# Minibinder variants against an RNA methyltransferase

The target is an RNA methyltransferase from Pseudomonadota, possibly a single domain of it.

Target sequence: MCLGIPMQVVEVDGAFAWCEGRGRRERLNILWLGETSPGDWVYAVLGQAREKLTEQRVAEINLALDGLAAALQGETNLDAYFPDLTPPR

Starting binder sequence: MSERLRRVLRGLPPRAQRVVAEIYEWHMDRLRDVGASEEELEEFDRQFADLLERLVDALRAGFNGEAAHQ

Here is the predicted structure of the unmutated complex.
């Protein structure tokens, strides 16, 4: 299962852009996005950038993706990935 | 979204529920765009629900180990 991930635009080349995120570098089709510039964050799924993301949304999505990955690897202490579960000190 | 996945998703904190649901829907929307069959959509739903169930079970095991024992 290859879930979509947040990626940051590094270089735009017409209908495509080189993007980086979560340890990957991919050339994405950005034709369906509006104006796109280096530094923008996008949600990448199956070779296409689907939506621009705020930095806050990137952080939230990446944390959820980290939690899903950790659960798949058999980790049992996942509180750091879902801080709303951790009671205040 | 299948009824099973909906139930598993409710095992997450509300804020996490929304983020995880968005990840699911972005993938489903992309699959529909490329013409995935109903069987392919159902397979992704099953795989996603399986993964999410592992996450929820791990969260509950940690919670029960600390909270349920007073």
């Amino acid at each position: 299962m290859c879930l979509g991930i947040p990626m940051q635009v590094v270089e735009v080349d017409g209908a495509f852009a080189w993007c980086e995120g979560r340890g990957r570098r991919e050339r994405l089709n950005i034709l369906w996005l509006g104006e796109t510039s280096p530094g923008d964050w996008v949600y990448a799924v199956l070779g296409q950038a689907r939506e621009k993301l705020t930095e806050q949304r990137v952080a939230e999505i990446n944390l959820a993706l980290d939690g899903l990955a950790a659960a798949l690897q058999g980790e049992t202490n996942l509180d750091a990935y879902f801080p709303d579960l951790t009671p205040p000190r | 979204m299948s009824e099973r996945l909906r139930r598993v998703l409710r095992g997450l904190p509300p804020r996490a529920q929304r983020v995880v649901a968005e990840i699911y829907e972005w993938h489903m929307d992309r699959l529909r765009d490329v013409g995935a069959s109903e069987e392919e959509l159902e397979e992704f739903d099953r795989q996603f629900a399986d993964l999410l169930e592992r996450l929820v079970d791990a969260l509950r095991a940690g919670f029960n180990g600390e909270a349920a024992h007073q």

Nothing here has been measured in an assay: every structure and every effect on binding is a model's prediction.

1. The first round makes the mutation R54H in helix 3 of the binder, where the arginine rests against target L72. Following R54H, the binder is predicted to bind far less tightly than the parent sequence, meaning the best design so far. The variant cannot be placed on the target with confidence, so there are no contacts to explain the loss. R54 stays.

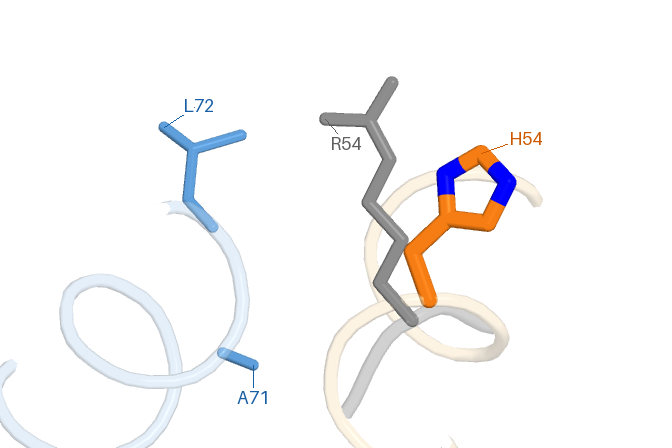
R54H overlaid on the parent's pose near target A71 and L72, with the old side chain gray, the new one orange and target residues blue. In every panel, a dashed line is a polar contact in that particular model; a bond that most other predictions lack is treated as absent in the text.

2. L51M changes a helix 3 leucine that touches target M1, L68 and L72. It would seem that this mutation leaves predicted affinity far lower, and the parent sequence is unchanged. No reliable binding arrangement emerges, so it is unclear why such a mild chemical exchange costs so much.

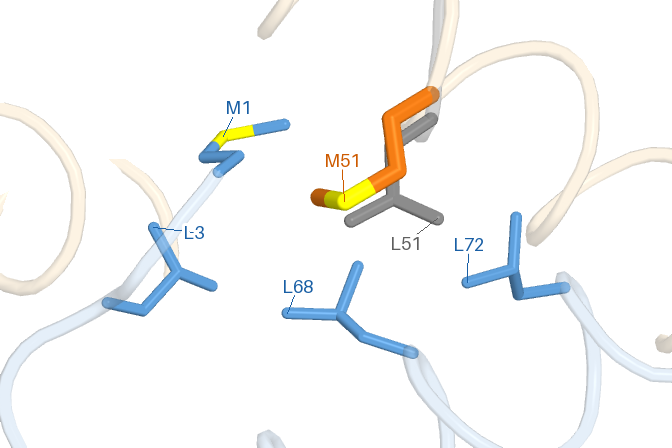
L51M overlaid on the parent's pose, with target M1, L3, L68 and L72.

3. R30A shortens a helix 2 arginine that lies against target V45, L46 and Q48, hydrogen bonds to the L46 backbone and sits close to target R50. Carrying R30A, the modelled complex appears more stable, and this variant becomes the parent sequence. Alanine still touches V45 and L46, although some contacts fade elsewhere, including that of binder L51 with target M1. Removing a positive charge from beside R50 probably outweighs the lost interactions.

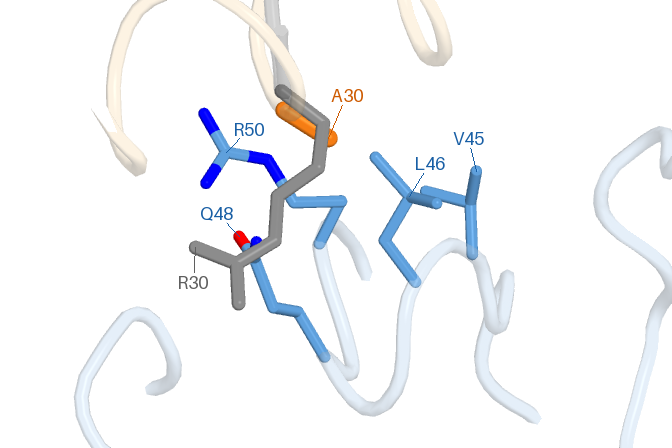
R30A with target V45, L46, Q48 and R50.

4. W26I replaces a helix 2 tryptophan that contacts target Y43, E51, L53 and I61 and hydrogen bonds to E51. Following W26I, the binder is expected to hold the target less tightly, so W26 stays. Isoleucine meets target Y43, R50 and E51, but gives up L53, I61 and the hydrogen bond. The likely reason is that it has neither the broad face nor the NH donor of the indole ring.

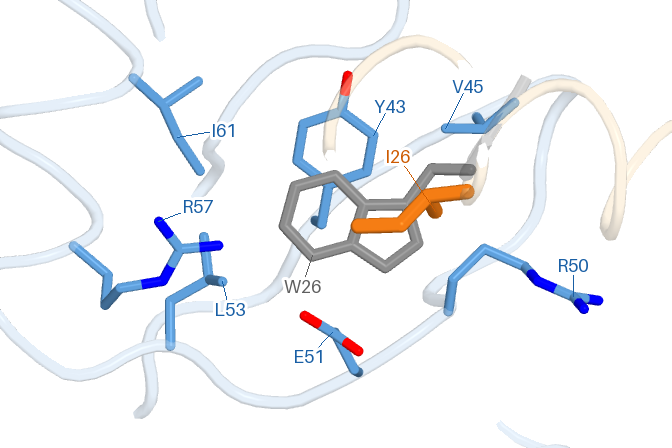
W26I with target Y43, R50, E51, L53 and I61.

5. L55K puts lysine in place of a helix 3 leucine nestled among target L68, A71 and F82. The mutation would seem to leave computed affinity far lower, and it is not kept. The model finds no trustworthy placement for this variant. A plausible cause is the cost of burying a charged amine among nonpolar side chains.

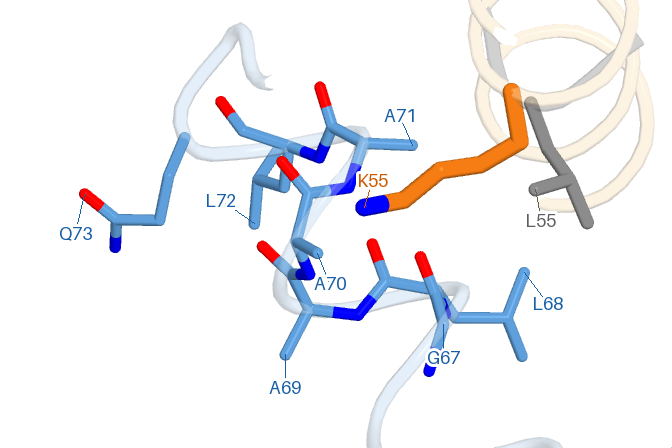
L55K overlaid on the parent's pose, near target L68, A71 and L72.

6. W26L returns to the tryptophan that spans target Y43, E51, L53 and I61. With leucine there, the predicted complex appears less stable than the parent's, and the tryptophan is retained. Leucine keeps only the contact with Y43 and makes no hydrogen bond. Together with round 4, this suggests that hydrophobicity alone is insufficient at this position.

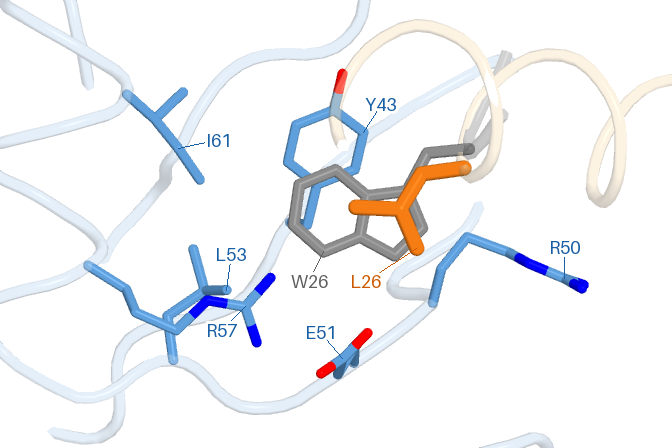
W26L with target Y43, E51, L53 and I61.

7. L51M is now made on the parent carrying R30A, in which the leucine touches target L68 and L72. Following this mutation, the binder is predicted to bind more tightly, and M51 joins the parent sequence. Methionine keeps those partners and extends to target M1 and L3, while binder A58 loses target L78. The flexible chain may help by recovering the M1 contact lost in round 3. The same mutation fares far worse in round 2, so its predicted effect depends on the surrounding sequence.

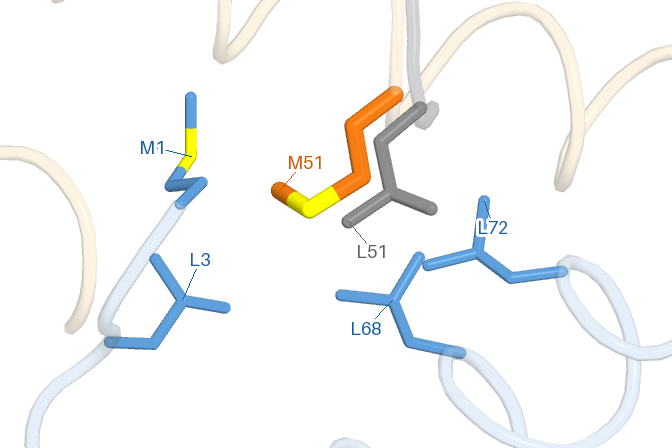
L51M with target M1, L3, L68 and L72.

8. V19I adds a carbon to a helix 2 valine that sits against target E60 and I61. It would seem that V19I leaves predicted affinity about where it was, and the parent keeps valine. Isoleucine touches the same residues, so the extra bulk apparently fits without finding a new partner.

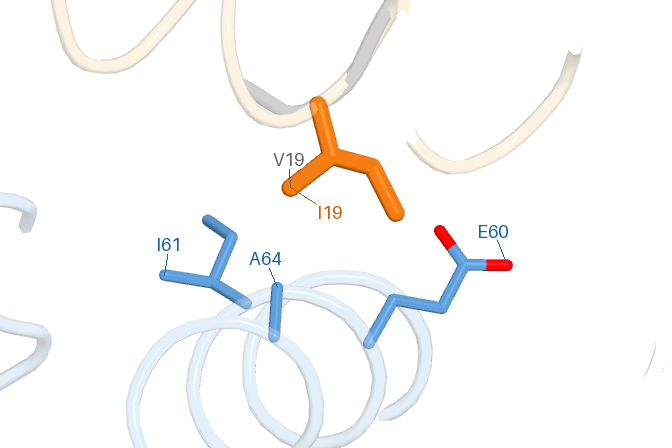
V19I with target E60, I61 and A64.

9. L31I moves the branch point of a helix 2 side chain that touches target L46. Carrying L31I, the modelled complex appears less stable, so L31 remains. Isoleucine still meets L46, but neighbouring binder A30 no longer does, while binder R15 gains a salt bridge to target D84. Branching next to the backbone suits a helix less well and may disturb the local fit.

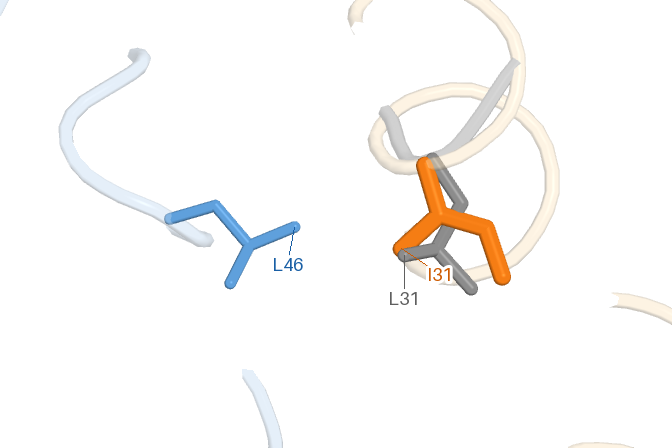
L31I with target L46.

10. H27L exchanges a helix 2 histidine, which contacts target V45, for leucine. Following H27L, the binder is expected to bind far less tightly, and the mutation is dropped. Leucine only grazes target M1, C2, L3 and V45. Binder F44 also loses target M1 and L3, and binder A30 loses target L46. The flat, polar histidine ring may help seat both helices here; in the starting design it hydrogen bonds to the backbone of target C2.

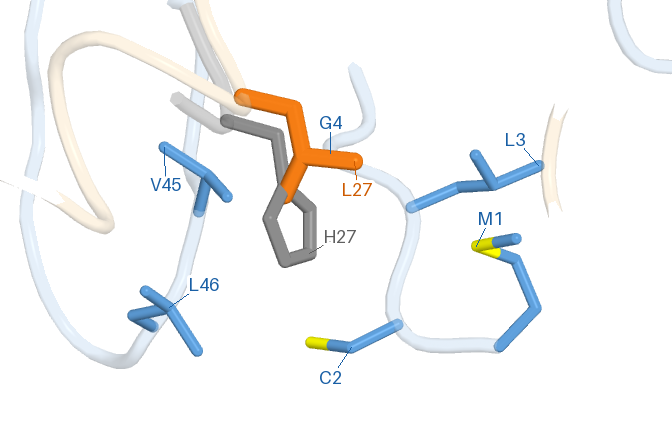
H27L with target M1, C2, L3, V45 and L46.

11. W26I is made again, now with M51 in the parent, where the tryptophan contacts target Y43, E51, L53, R57 and I61. The mutation would seem to leave computed affinity lower, and W26 stays. As in round 4, isoleucine reaches only target Y43, R50 and E51, and the hydrogen bond to E51 disappears. The apparent preference for the large ring holds in both backgrounds.

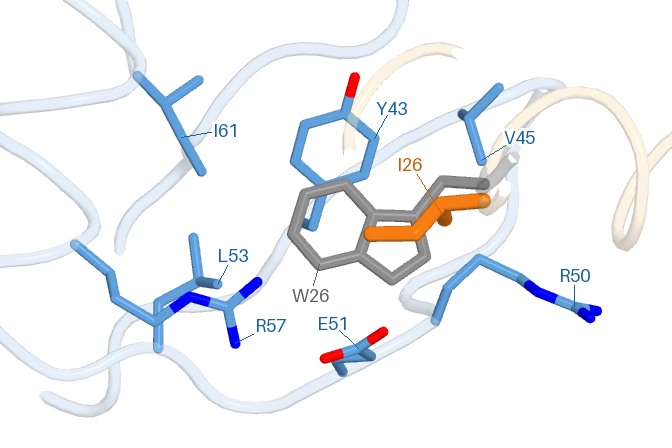
W26I with target Y43, R50, E51, L53, R57 and I61.

12. V20F enlarges a helix 2 valine that has no consistent contact with the target. Carrying V20F, the predicted complex appears more stable, and the variant becomes the parent sequence. The phenyl ring lies against target A64 and L68, while binder V19 gains target A64 and binder R15 gains target E60. Phenylalanine probably bridges a gap that valine is too short to cross, burying more nonpolar surface on the target helix.

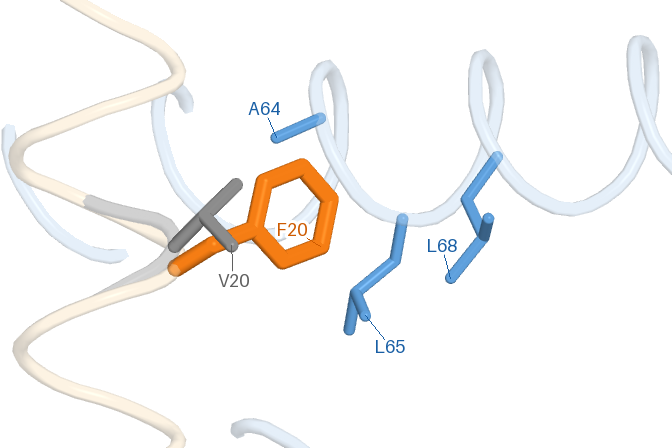
V20F with target A64, L65 and L68.

13. L52M alters a helix 3 leucine that just brushes target L68. Following L52M, the binder is predicted to bind about as tightly as the parent sequence, which is kept. Methionine makes fuller contact with L68. That may add little because binder F20, M51 and L55 already surround this target residue.

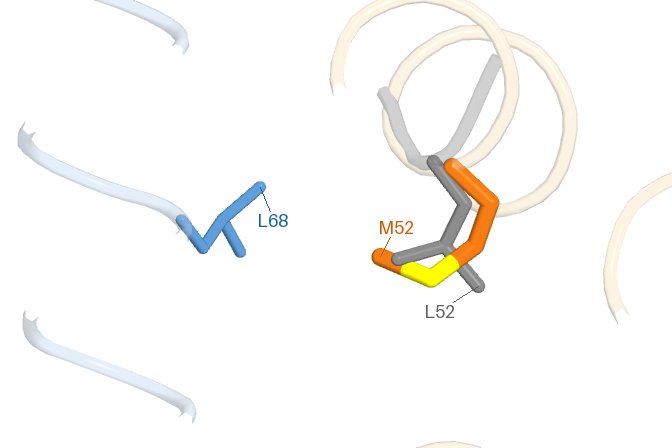
L52M with target L68.

14. A30Y replaces the alanine, which now touches target V45 and L46 and hydrogen bonds through its own backbone to target Q48. It would seem that A30Y leaves modelled affinity roughly unchanged, so A30 stays. Tyrosine lies against V45, L46 and Q48 without that hydrogen bond, and other binder residues both gain and lose contacts. Similar results for small and large neutral side chains support the inference that arginine's drawback here is its charge.

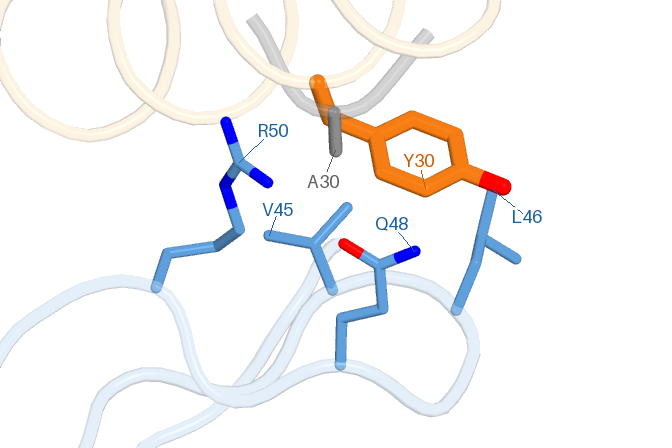
A30Y with target V45, L46, Q48 and R50.

15. F63I removes an aromatic ring late in helix 3 that rests on target P87 and P88. With F63I, the computed complex appears about as stable as the parent's, and the mutation is not carried forward. Isoleucine makes no lasting contact with the target, which suggests that touching these loop prolines contributes little.

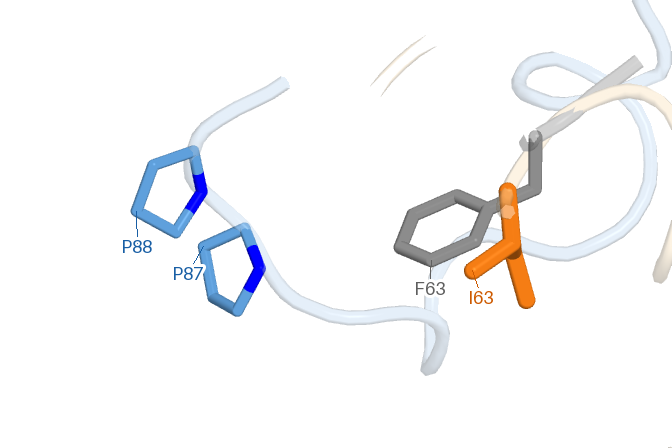
F63I with target P87 and P88.

16. I23Y introduces tyrosine at a helix 2 position where isoleucine contacts target Y43 and L65. Following I23Y, the binder is expected to bind far less tightly, and I23 is retained. Tyrosine keeps those partners, adds target L3, G4 and I61, and hydrogen bonds to the G4 backbone. These gains do not explain the result. The larger ring may crowd the interface, since binder W26, A30 and F48 lose contact with target R50, L46 and L3, respectively.

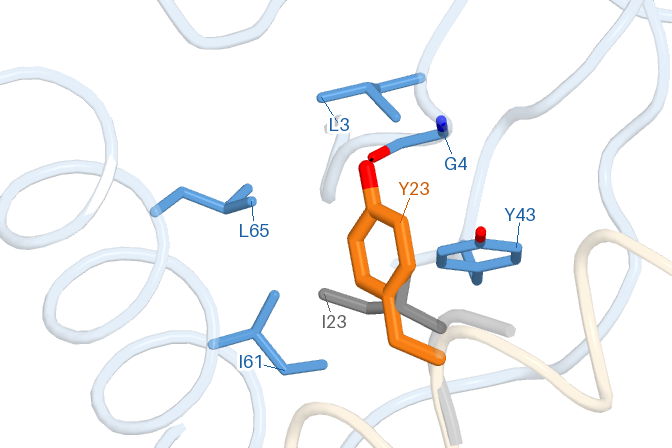
I23Y with target L3, G4, Y43, I61 and L65.

17. D33E lengthens a helix 2 aspartate that forms a salt bridge with target R50. The mutation would seem to leave predicted affinity much where it was, and the parent keeps D33. Glutamate gives up the salt bridge and leans on target W32. Either the new contact compensates, or the ion pair is worth little, as is common for those exposed to water.

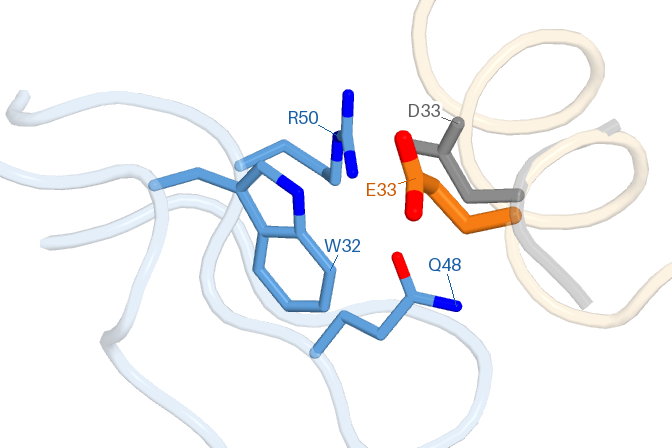
D33E with target W32, Q48 and R50.

18. M51R places arginine where methionine touches target M1, L3, L68 and L72. Carrying M51R, the modelled complex appears about as stable as the parent's, and M51 stays. Arginine holds on to M1 and L72 but loses L3 and L68. Its long hydrocarbon stem may stand in for methionine while its charged tip stays in water, so reach may matter more here than being wholly nonpolar.

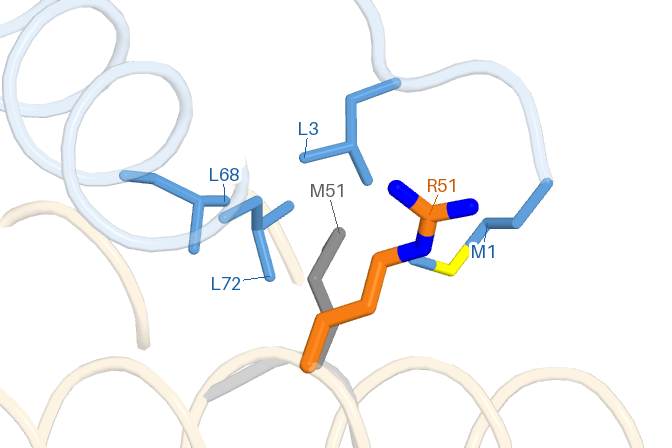
M51R with target M1, L3, L68 and L72.

19. R54W replaces the helix 3 arginine that touches target L72 and, in this parent, hydrogen bonds to its backbone. Following R54W, the binder is predicted to bind about as tightly as before, and the parent sequence stands. Tryptophan contacts target A71 and L72 and hydrogen bonds to the A71 backbone. Arginine and tryptophan may share a reach that histidine lacks, although round 1 uses a different parent.

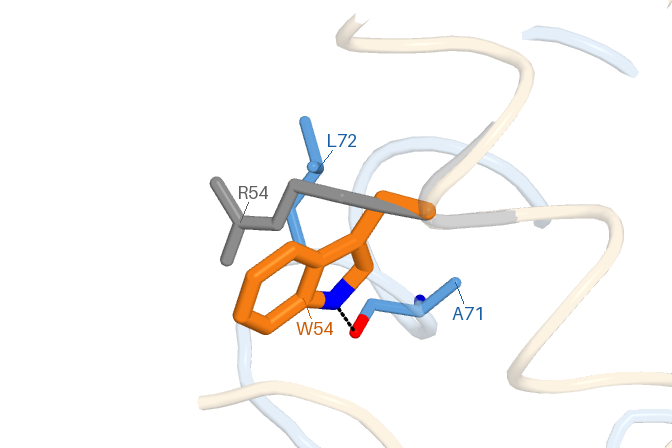
R54W with target A71 and L72.

The best design of the series is the variant from round 12, which carries V20F, R30A and L51M. It is predicted to bind far more tightly than the starting design, and its interface is modelled with confidence.

Final binder sequence: MSERLRRVLRGLPPRAQRVFAEIYEWHMDALRDVGASEEELEEFDRQFADMLERLVDALRAGFNGEAAHQ

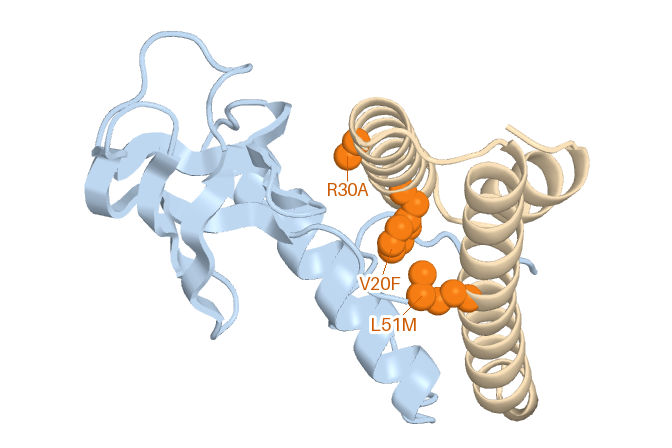
The whole final complex, with the target pale blue, the binder pale orange and the side chains of binder F20, A30 and M51 as orange spheres.

Against this target, the predictions favor a largely nonpolar face built from binder helices 2 and 3. On helix 2, they favor phenylalanine at position 20 to reach target A64 and L68, and a compact isoleucine at 23 against target Y43 and L65. Position 26 prefers tryptophan, which covers target Y43, L53 and I61 and hydrogen bonds to target E51. Beside target V45 and L46, the preferred residues are histidine at 27, an uncharged side chain at 30, small or large, and leucine at 31.

On helix 3, the predictions favor leucine at 55 among target L68, A71 and F82. Once A30 is present, position 51 suits a long, flexible side chain that reaches target M1 and L72, and position 54 accepts a large hydrogen bond donor, arginine or tryptophan. Binder F44 and F48 cover target M1 and L3, though no round varies them. Binder positions 19, 33, 52 and 63 tolerate the substitutions tried without a predicted gain.

The choices to avoid, according to the predictions, are a positive charge at binder position 30 next to target R50, lysine at 55, tyrosine at 23, and leucine or isoleucine in place of W26. Leucine at 27 and isoleucine at 31 are also disfavored, as is histidine at 54, at least in the starting sequence.